An aromatic residue stands out on the target's binding site: a phenylalanine set among leucines and isoleucines, on a helical surface that also carries several positive charges. The target is a DUF6973 domain-containing protein from Flavobacteriales, and the binder is a 69-residue minibinder with two helices joined by a loop. Every structure and effect described here is predicted, and none rests on binding measurements.

Target sequence: MTTIFKAILLLDFKRLTRLLGLLLRHPLFAFLTLIATLRTFKITNKKFPETHHKNGRGNAFRHALWSCLIMMYCCKISSPQKSLKWCKQITDLHEELFVNEEIARAMDLHNNQIGMDLFMTMLEGIHRQFFETLFFTDPLYKKSQEAKLISSIEEIEQGRMVIIEDEN

Starting binder: QKLTPEQKAKRKKKKKKLIEAQIDLVEYQFKSLANGGDDEDEEEELEEKEEAVLQMAFEFEFGEDEEDD

The two are predicted to dock like this:
């Protein structure tokens, strides 16, 4: 018990140190991530006023939008490659640090990737300087309404949002 | 590379303006989140504040887009 508990605490400390290190090494990307997070909460609160903090469609929408907005803001001051590397690093670390249940973490990681993939697809037809937040909201809302309810990680479907609770 | 005193003053002024714009944007977002309102005038002002920060950040970090050179 004590040895396992100490190992868990050490892992959390190591991950927290990695998070702080990322934020300190990339202060502008970190700031833009904060802005994206605040805007994501406002939009998601409006679209899913009572449920987005649970594990349903609002949660899937929020994670994909969050990734889209991080990509949008970072791409306006840096390359898509550097922005995608940052977005994967910060969102993966967030889920590792704050989500303990394995299926919930896998869901969140997957829905984050759905957002990054949408942005990268749209980038093929839209110059990175012209993106606006509203470009993502309707497509992501539609994807959230089509989300697949899963009960195991093996049920995660490529290209489709997933949820573990059948609610908005 | 060593900057002249004039170059250091210009860079410090640019950084101060960037920080002021960042604070203004964050304050606006917290007020907007707390009020729950979201009309087109509010969204337009948010986008203007975002563009100001992004433009200043790009100018301050000038050269990140020139990494390949």
């Amino acid at each position: 018990m004590t040895t396992i508990f100490k190992a868990i605490l050490l892992l959390d400390f190591k991950r927290l140190t990695r998070l702080l290190g990322l934020l300190l090494r990339h202060p502008l990307f970190a700031f833009l991530t904060l802005i994206a997070t605040l805007r994501t909460f406002k939009i998601t609160n409006k679209k899913f006023p009572e449920t987005h903090h649970k594990n349903g469609r609002g949660n899937a929408f929020r994670h994909a939008l969050w990734s889209c907005l991080i990509m949008m803001y970072c791409c306006k001051i840096s390359s898509p490659q550097k922005s995608l590397k940052w977005c994967k690093q910060i969102t993966d670390l967030h889920e590792e640090l704050f989500v303990n249940e394995e299926i919930a973490r896998a869901m969140d990681l997957h829905n984050n990737q759905i957002g990054m993939d949408l942005f990268m697809t749209m980038l093929e037809g839209i110059h990175r300087q012209f993106f606006e937040t509203l470009f993502f909201t309707d497509p992501l809302y539609k994807k959230s309404q089509e989300a697949k309810l899963i009960s195991s990680i093996e049920e995660i479907e490529q290209g489709r949002m997933v949820i573990i609770e059948d609610e908005n | 590379q060593k900057l002249t005193p004039e170059q250091k003053a210009k860079r410090k002024k640019k950084k101060k303006k960037l920080i002021e714009a960042q604070i203004d944007l964050v304050e606006y977002q917290f007020k907007s989140l707390a009020n729950g309102g979201d009309d087109e005038d509010e969204e337009e002002e948010l986008e203007e504040k975002e563009e100001a920060v992004l433009q200043m950040a790009f100018e301050f970090e000038f050269g990140e887009d020139e990494e390949d050179d």

That phenylalanine is F31, and the binder's first helix lies against it. All mutations are in the binder, and each variant is built on and compared with the reference, the best design so far.

## Variant 1: Q29I/E50V/E67W

Q29 hydrogen-bonds to the backbone of target I35 and packs against I35 and L38. E50 forms a salt bridge with target R39 and a hydrogen bond with Y73, while E67 has no stable contact. The predicted consequence for complex formation is a large loss. No reliable pose emerges, perhaps because neither isoleucine nor valine can make those polar bonds. The starting design remains the reference.

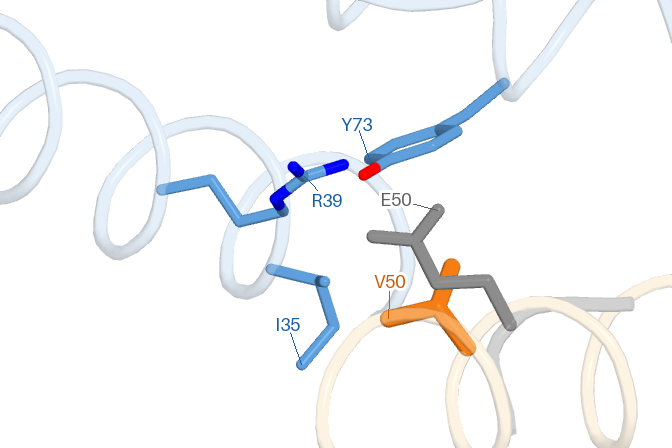
E50V beside target I35, R39 and Y73, with the old side chain gray, the new one orange and target residues blue. Only one of the repeated predictions is pictured each time, with dashes for its possible hydrogen bonds; the text goes by what most predictions agree on, which may be fewer bonds.

## Variant 2: Q29W/E50A/E61Q

Q29 and E50 change again, along with E61, which rests against target L28. Predicted binding decreases sharply, and the binder's placement is uncertain. Tryptophan may be too bulky beside target I35 and L38, and alanine cannot reach the partners of E50.

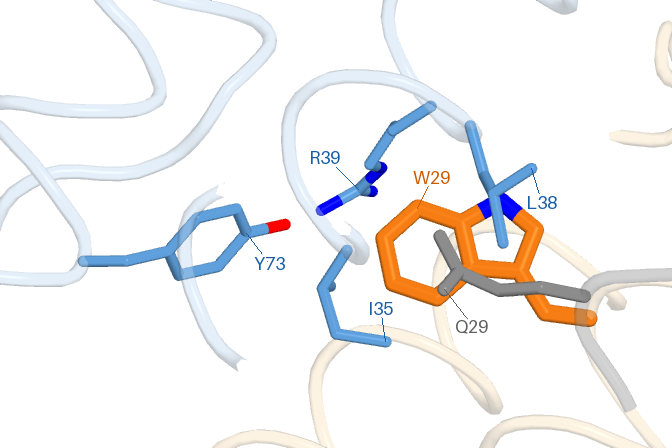
Q29W, overlaid on the reference pose, with target I35, L38, R39 and Y73.

## Variant 3: V53I/F58V/E67T

V53 grazes target F31, F58 packs against target I77, and E67 has no regular partner. The modelled effect is strongly unfavorable for binding, with no dependable pose. Losing the aromatic ring may uncover I77, and all three new residues are β-branched, a shape that helices tend to disfavor.

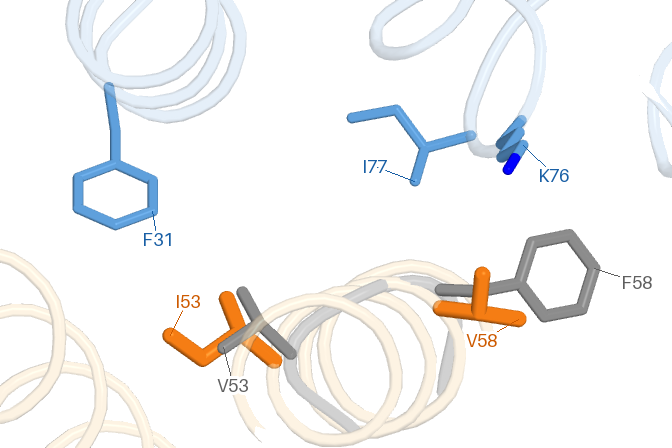
F58V and V53I with target F31, K76 and I77.

## Variant 4: L18W/G37E/E61F

L18 brushes target L28, E61 lies against it, and the backbone of loop residue G37 hydrogen-bonds to target K42. Complex formation is predicted to suffer a large loss. Without a trustworthy pose, we can only suspect that two aromatic rings crowd L28 or that the loop needs glycine's flexibility.

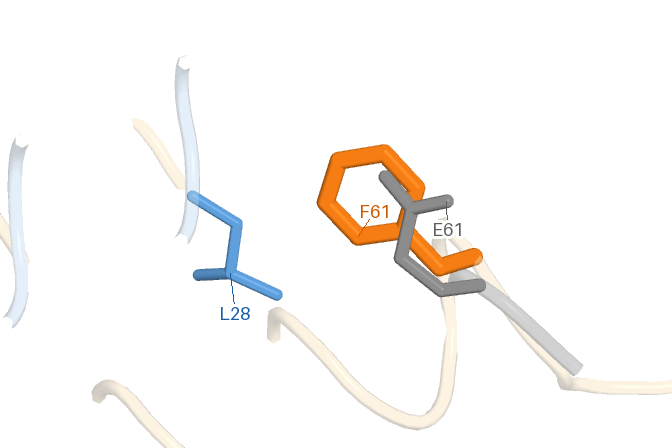
E61F beside target L28.

## Variant 5: L25W/L33Q/L54T

Each of these leucines packs against the target: L25 on F31 and I35, L33 on K42, and L54 on L32, Y73 and K76. Computed binding drops steeply, and no clear pose is found. One leucine becomes much larger and the others polar, which plausibly disrupts packing along both helices.

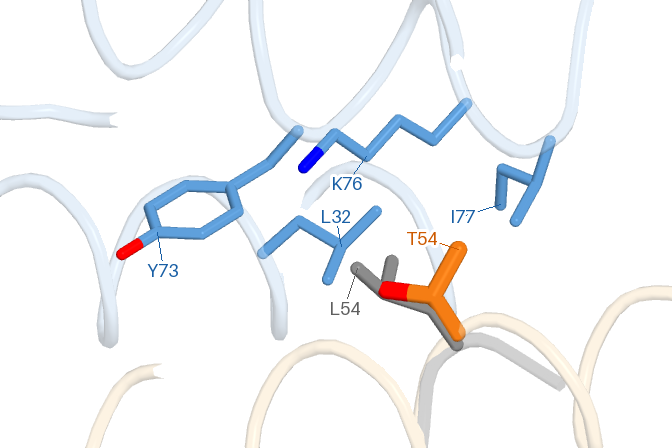
L54T, overlaid on the reference pose, with target L32, Y73, K76 and I77.

## Variant 6: L25M/E43R/L46I

L25 covers target F31 and I35, while E43 pairs with target R39 and L46 leans on it. The predicted effect on binding is highly unfavorable, and the pose is unresolved. Turning a salt bridge into repulsion between arginines is a likely cause, although the milder substitutions may contribute.

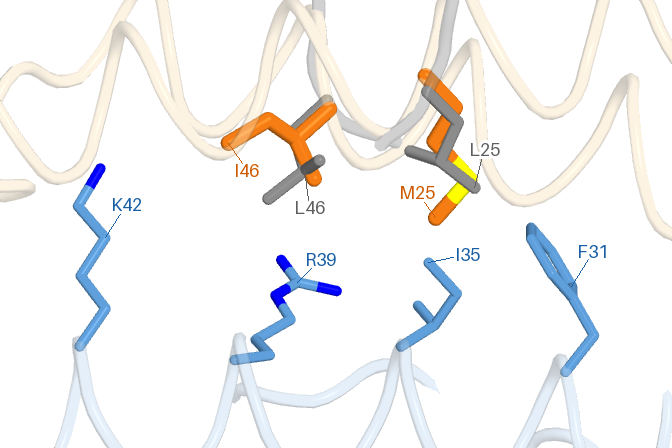
L25M and L46I, overlaid on the reference pose, with target F31, I35, R39 and K42.

## Variant 7: Q29I/G37Q/L46E

Q29 touches target I35 and L38, G37 bonds to target K42, and L46 packs against target R39. The expected consequence for complex formation is a clear loss.

I29 keeps only the L38 contact, and Q37 has no stable partner. Binder E46 and D38 gain salt bridges to K42, but the bonds from S32 to K42 and from E43 to R39 disappear. The new charge pairs apparently do not repay what is displaced.

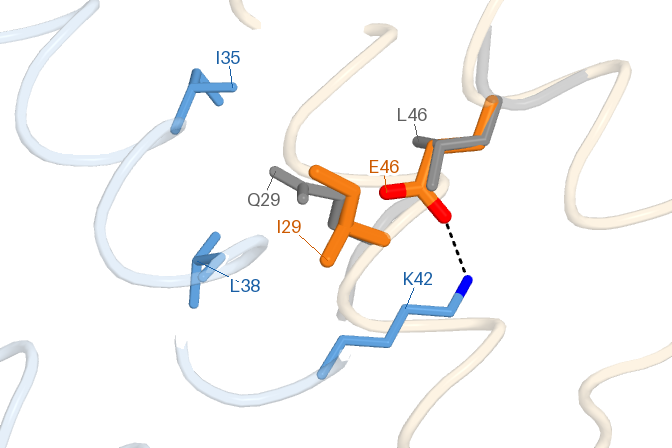
Q29I and L46E with target I35, L38 and K42, the old binder overlaid on the new pose.

## Variant 8: F30L/L33M/A57P

F30, L33 and A57 pack against target L38, K42 and L28, respectively. Predicted binding shows a large decrease. L30 still meets L38, and M33 touches both L38 and K42, but P57 leaves L28 and the pose shifts. Proline lacks the amide hydrogen that a helix needs, so a distorted second helix is a reasonable guess.

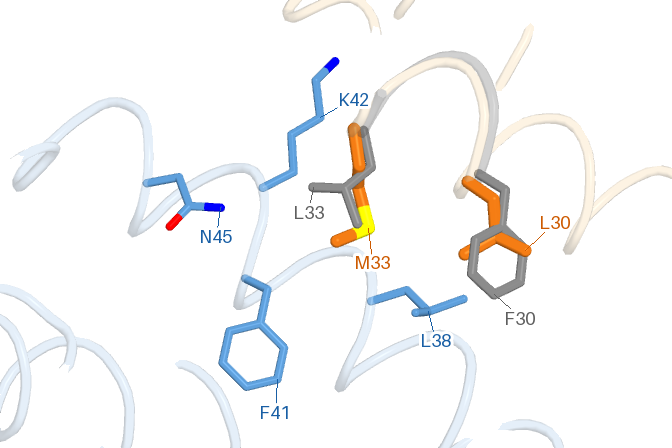
L33M and F30L with target L38, F41, K42 and N45.

## Variant 9: E50D/F58Y/E67D

E50 engages target R39 and Y73, F58 sits on target I77, and E67 has no lasting contact. The modelled effect is about neutral for binding, so the reference stays.

D50 and Y58 keep the same partners, suggesting that a shorter acid and an added hydroxyl are tolerated. Q29 gains a hydrogen bond to the target's R39 backbone, while G37 loses its bond to K42.

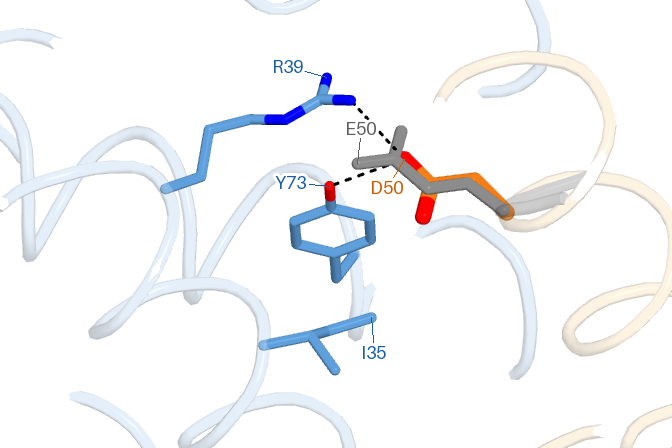
E50D with target I35, R39 and Y73.

## Variant 10: S32G/D38P/D65N

S32 hydrogen-bonds to target K42, D38 forms a salt bridge with target K46, and D65 has no consistent partner. The prediction for complex formation is a heavy loss, with no credible pose. Glycine and proline remove the groups that meet those lysines, and may also reshape the backbone around the loop.

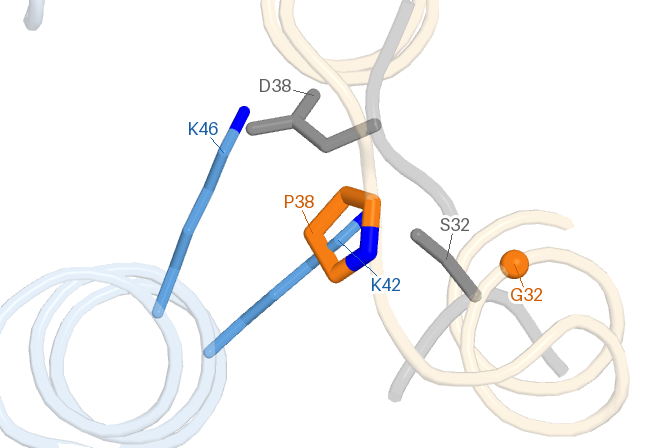
D38P and S32G, overlaid on the reference pose, with target K42 and K46.

## Variant 11: Q29A/E47H/L54F

Q29 contacts target I35 and L38, E47 sits near the like-charged target E132, and L54 packs on target L32, Y73 and K76. Predicted binding clearly increases, and this variant becomes the reference.

A29 touches only L38, H47 has no stable contact, and F54 extends its packing to I77. V26 moves from target F31 to I35, and S32 adds a backbone bond to K42. E50 loses its salt bridge to R39, and A57 leaves L28. Relieved repulsion, a closer fit around alanine and broader packing are all possible explanations.

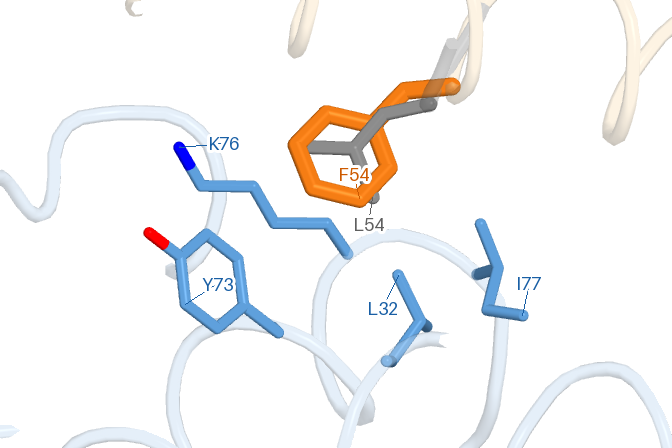
L54F with target L32, Y73, K76 and I77.

## Variant 12: S32Q/E43K/F62M

S32 holds target K42 through backbone and side chain, E43 pairs with target R39, and F62 has no regular contact. The computed effect is very unfavorable for binding, and no convincing pose appears. Again a positive charge replaces the acid facing R39, and glutamine may be too long to stand in for serine.

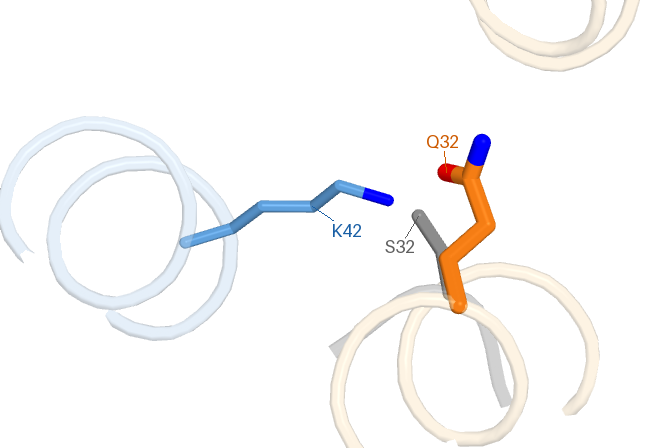
S32Q, overlaid on the reference pose, with target K42.

## Variant 13: F54L/F60L/D69N

F54 packs against target L32, Y73, K76 and I77, whereas F60 and D69 make no stable contacts. The predicted consequence for complex formation is no real difference, and the reference is kept.

L54 keeps all those partners except Y73, while E50 regains target R39 and A57 regains L28. Leucine seems to serve about as well here, so the phenylalanine probably does not explain the gain in variant 11 by itself.

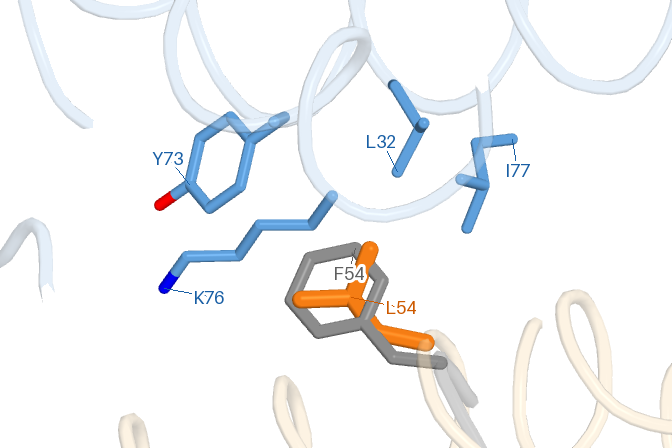
F54L with target L32, Y73, K76 and I77.

## Variant 14: Q22F/F30L/E43D

Q22 lies against target F31, F30 against L38, and E43 pairs with R39. Expected binding falls sharply, leaving the pose uncertain. D43 keeps the charge but may lack the reach, and F22 may crowd F31. F30L also appears in variant 8, which makes it another suspect.

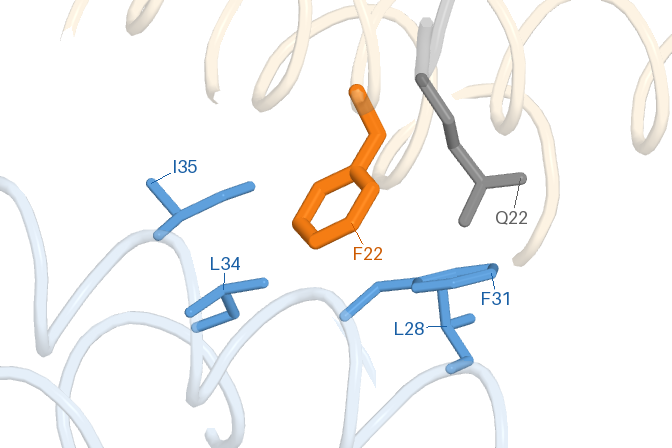
Q22F with target L28, F31, L34 and I35.

## Variant 15: E61M/F62K/D65E

In the current reference, none of these residues holds a stable contact with the target. The predicted effect is clearly favorable for binding, and the variant becomes the reference.

M61 packs against target L28 and I77, and A57 returns to L28, while K62 and E65 have no regular partners. A flexible nonpolar chain plausibly suits this patch better than glutamate, polar glutamine or rigid phenylalanine, though none is tested alone.

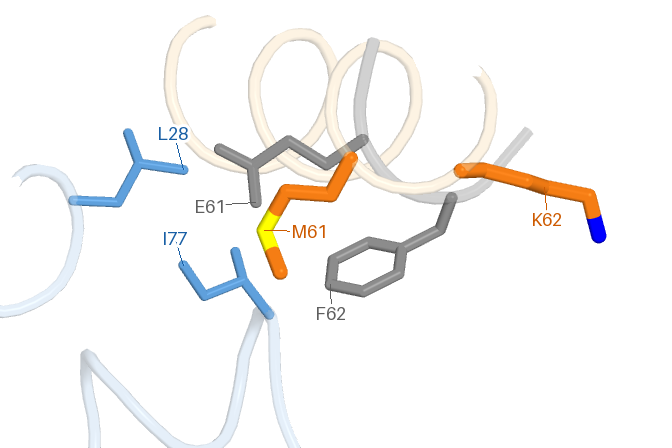
E61M and F62K with target L28 and I77.

## Variant 16: V26L/A57G/F58Y

V26 now packs on target F31 and I35, A57 touches target L28, and F58 has no stable contact. Modelled binding clearly increases, and this variant is carried forward.

L26 adds target L34 to its partners, G57 only grazes L28 and I77, and Y58 packs on I77. E65 also gains a salt bridge to target K82. Leucine's longer reach probably helps, and glycine may let the second helix settle closer, but the mutations share the credit.

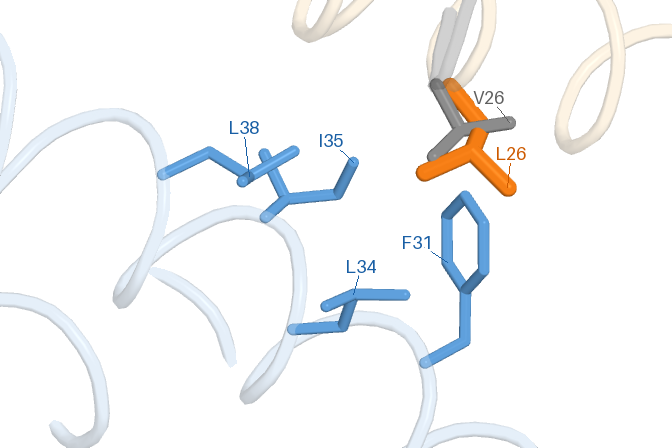
V26L with target F31, L34, I35 and L38.

## What the target wants

Variant 16 is the best design overall, carrying V26L/Q29A/E47H/L54F/A57G/F58Y/E61M/F62K/D65E. It is predicted to bind far better than the start, with a confidently modelled interface.

Final binder: QKLTPEQKAKRKKKKKKLIEAQIDLLEYAFKSLANGGDDEDEEEELHEKEEAVFQMGYEFMKGEEEEDD

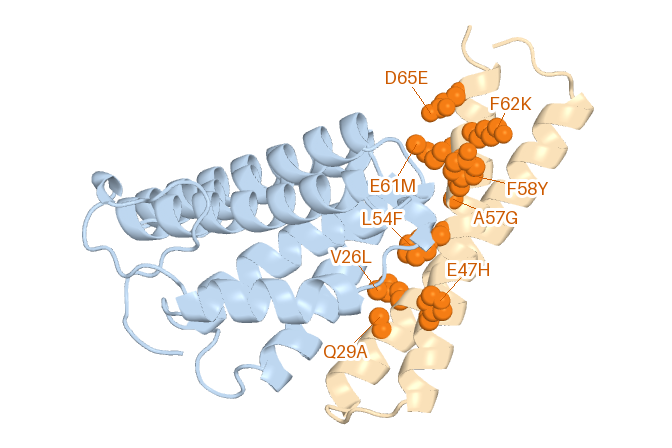
The final complex, with the target pale blue, the binder pale orange and side chains that differ from the start as orange spheres.

The predictions favor largely nonpolar packing along both helices. In the first, binder Q22, L25 and L26 cover target F31, with the leucines also reaching I35. F30 covers L38, L33 meets F41 and K42, and position 29 does best with a small alanine. In the second, they favor leucine or phenylalanine at 54 near target K76, a tiny residue at 57, an aromatic at 58 for I77 and methionine at 61 for L28.

The target's positive charges call for acidic and hydrogen-bonding partners. Binder S32, the G37 backbone and E42 meet K42, D38 meets K46, and E65 meets K82. E43 pairs with R39, with L46 packed alongside, and an acid at 50 bonds to Y73.

The predictions argue against positive charge at 43, proline at 38 or 57, bulk at 29, polar replacements for the packing leucines, and possibly an acid at 47 near target E132. Because mutations always come in threes, each single-position preference remains an inference.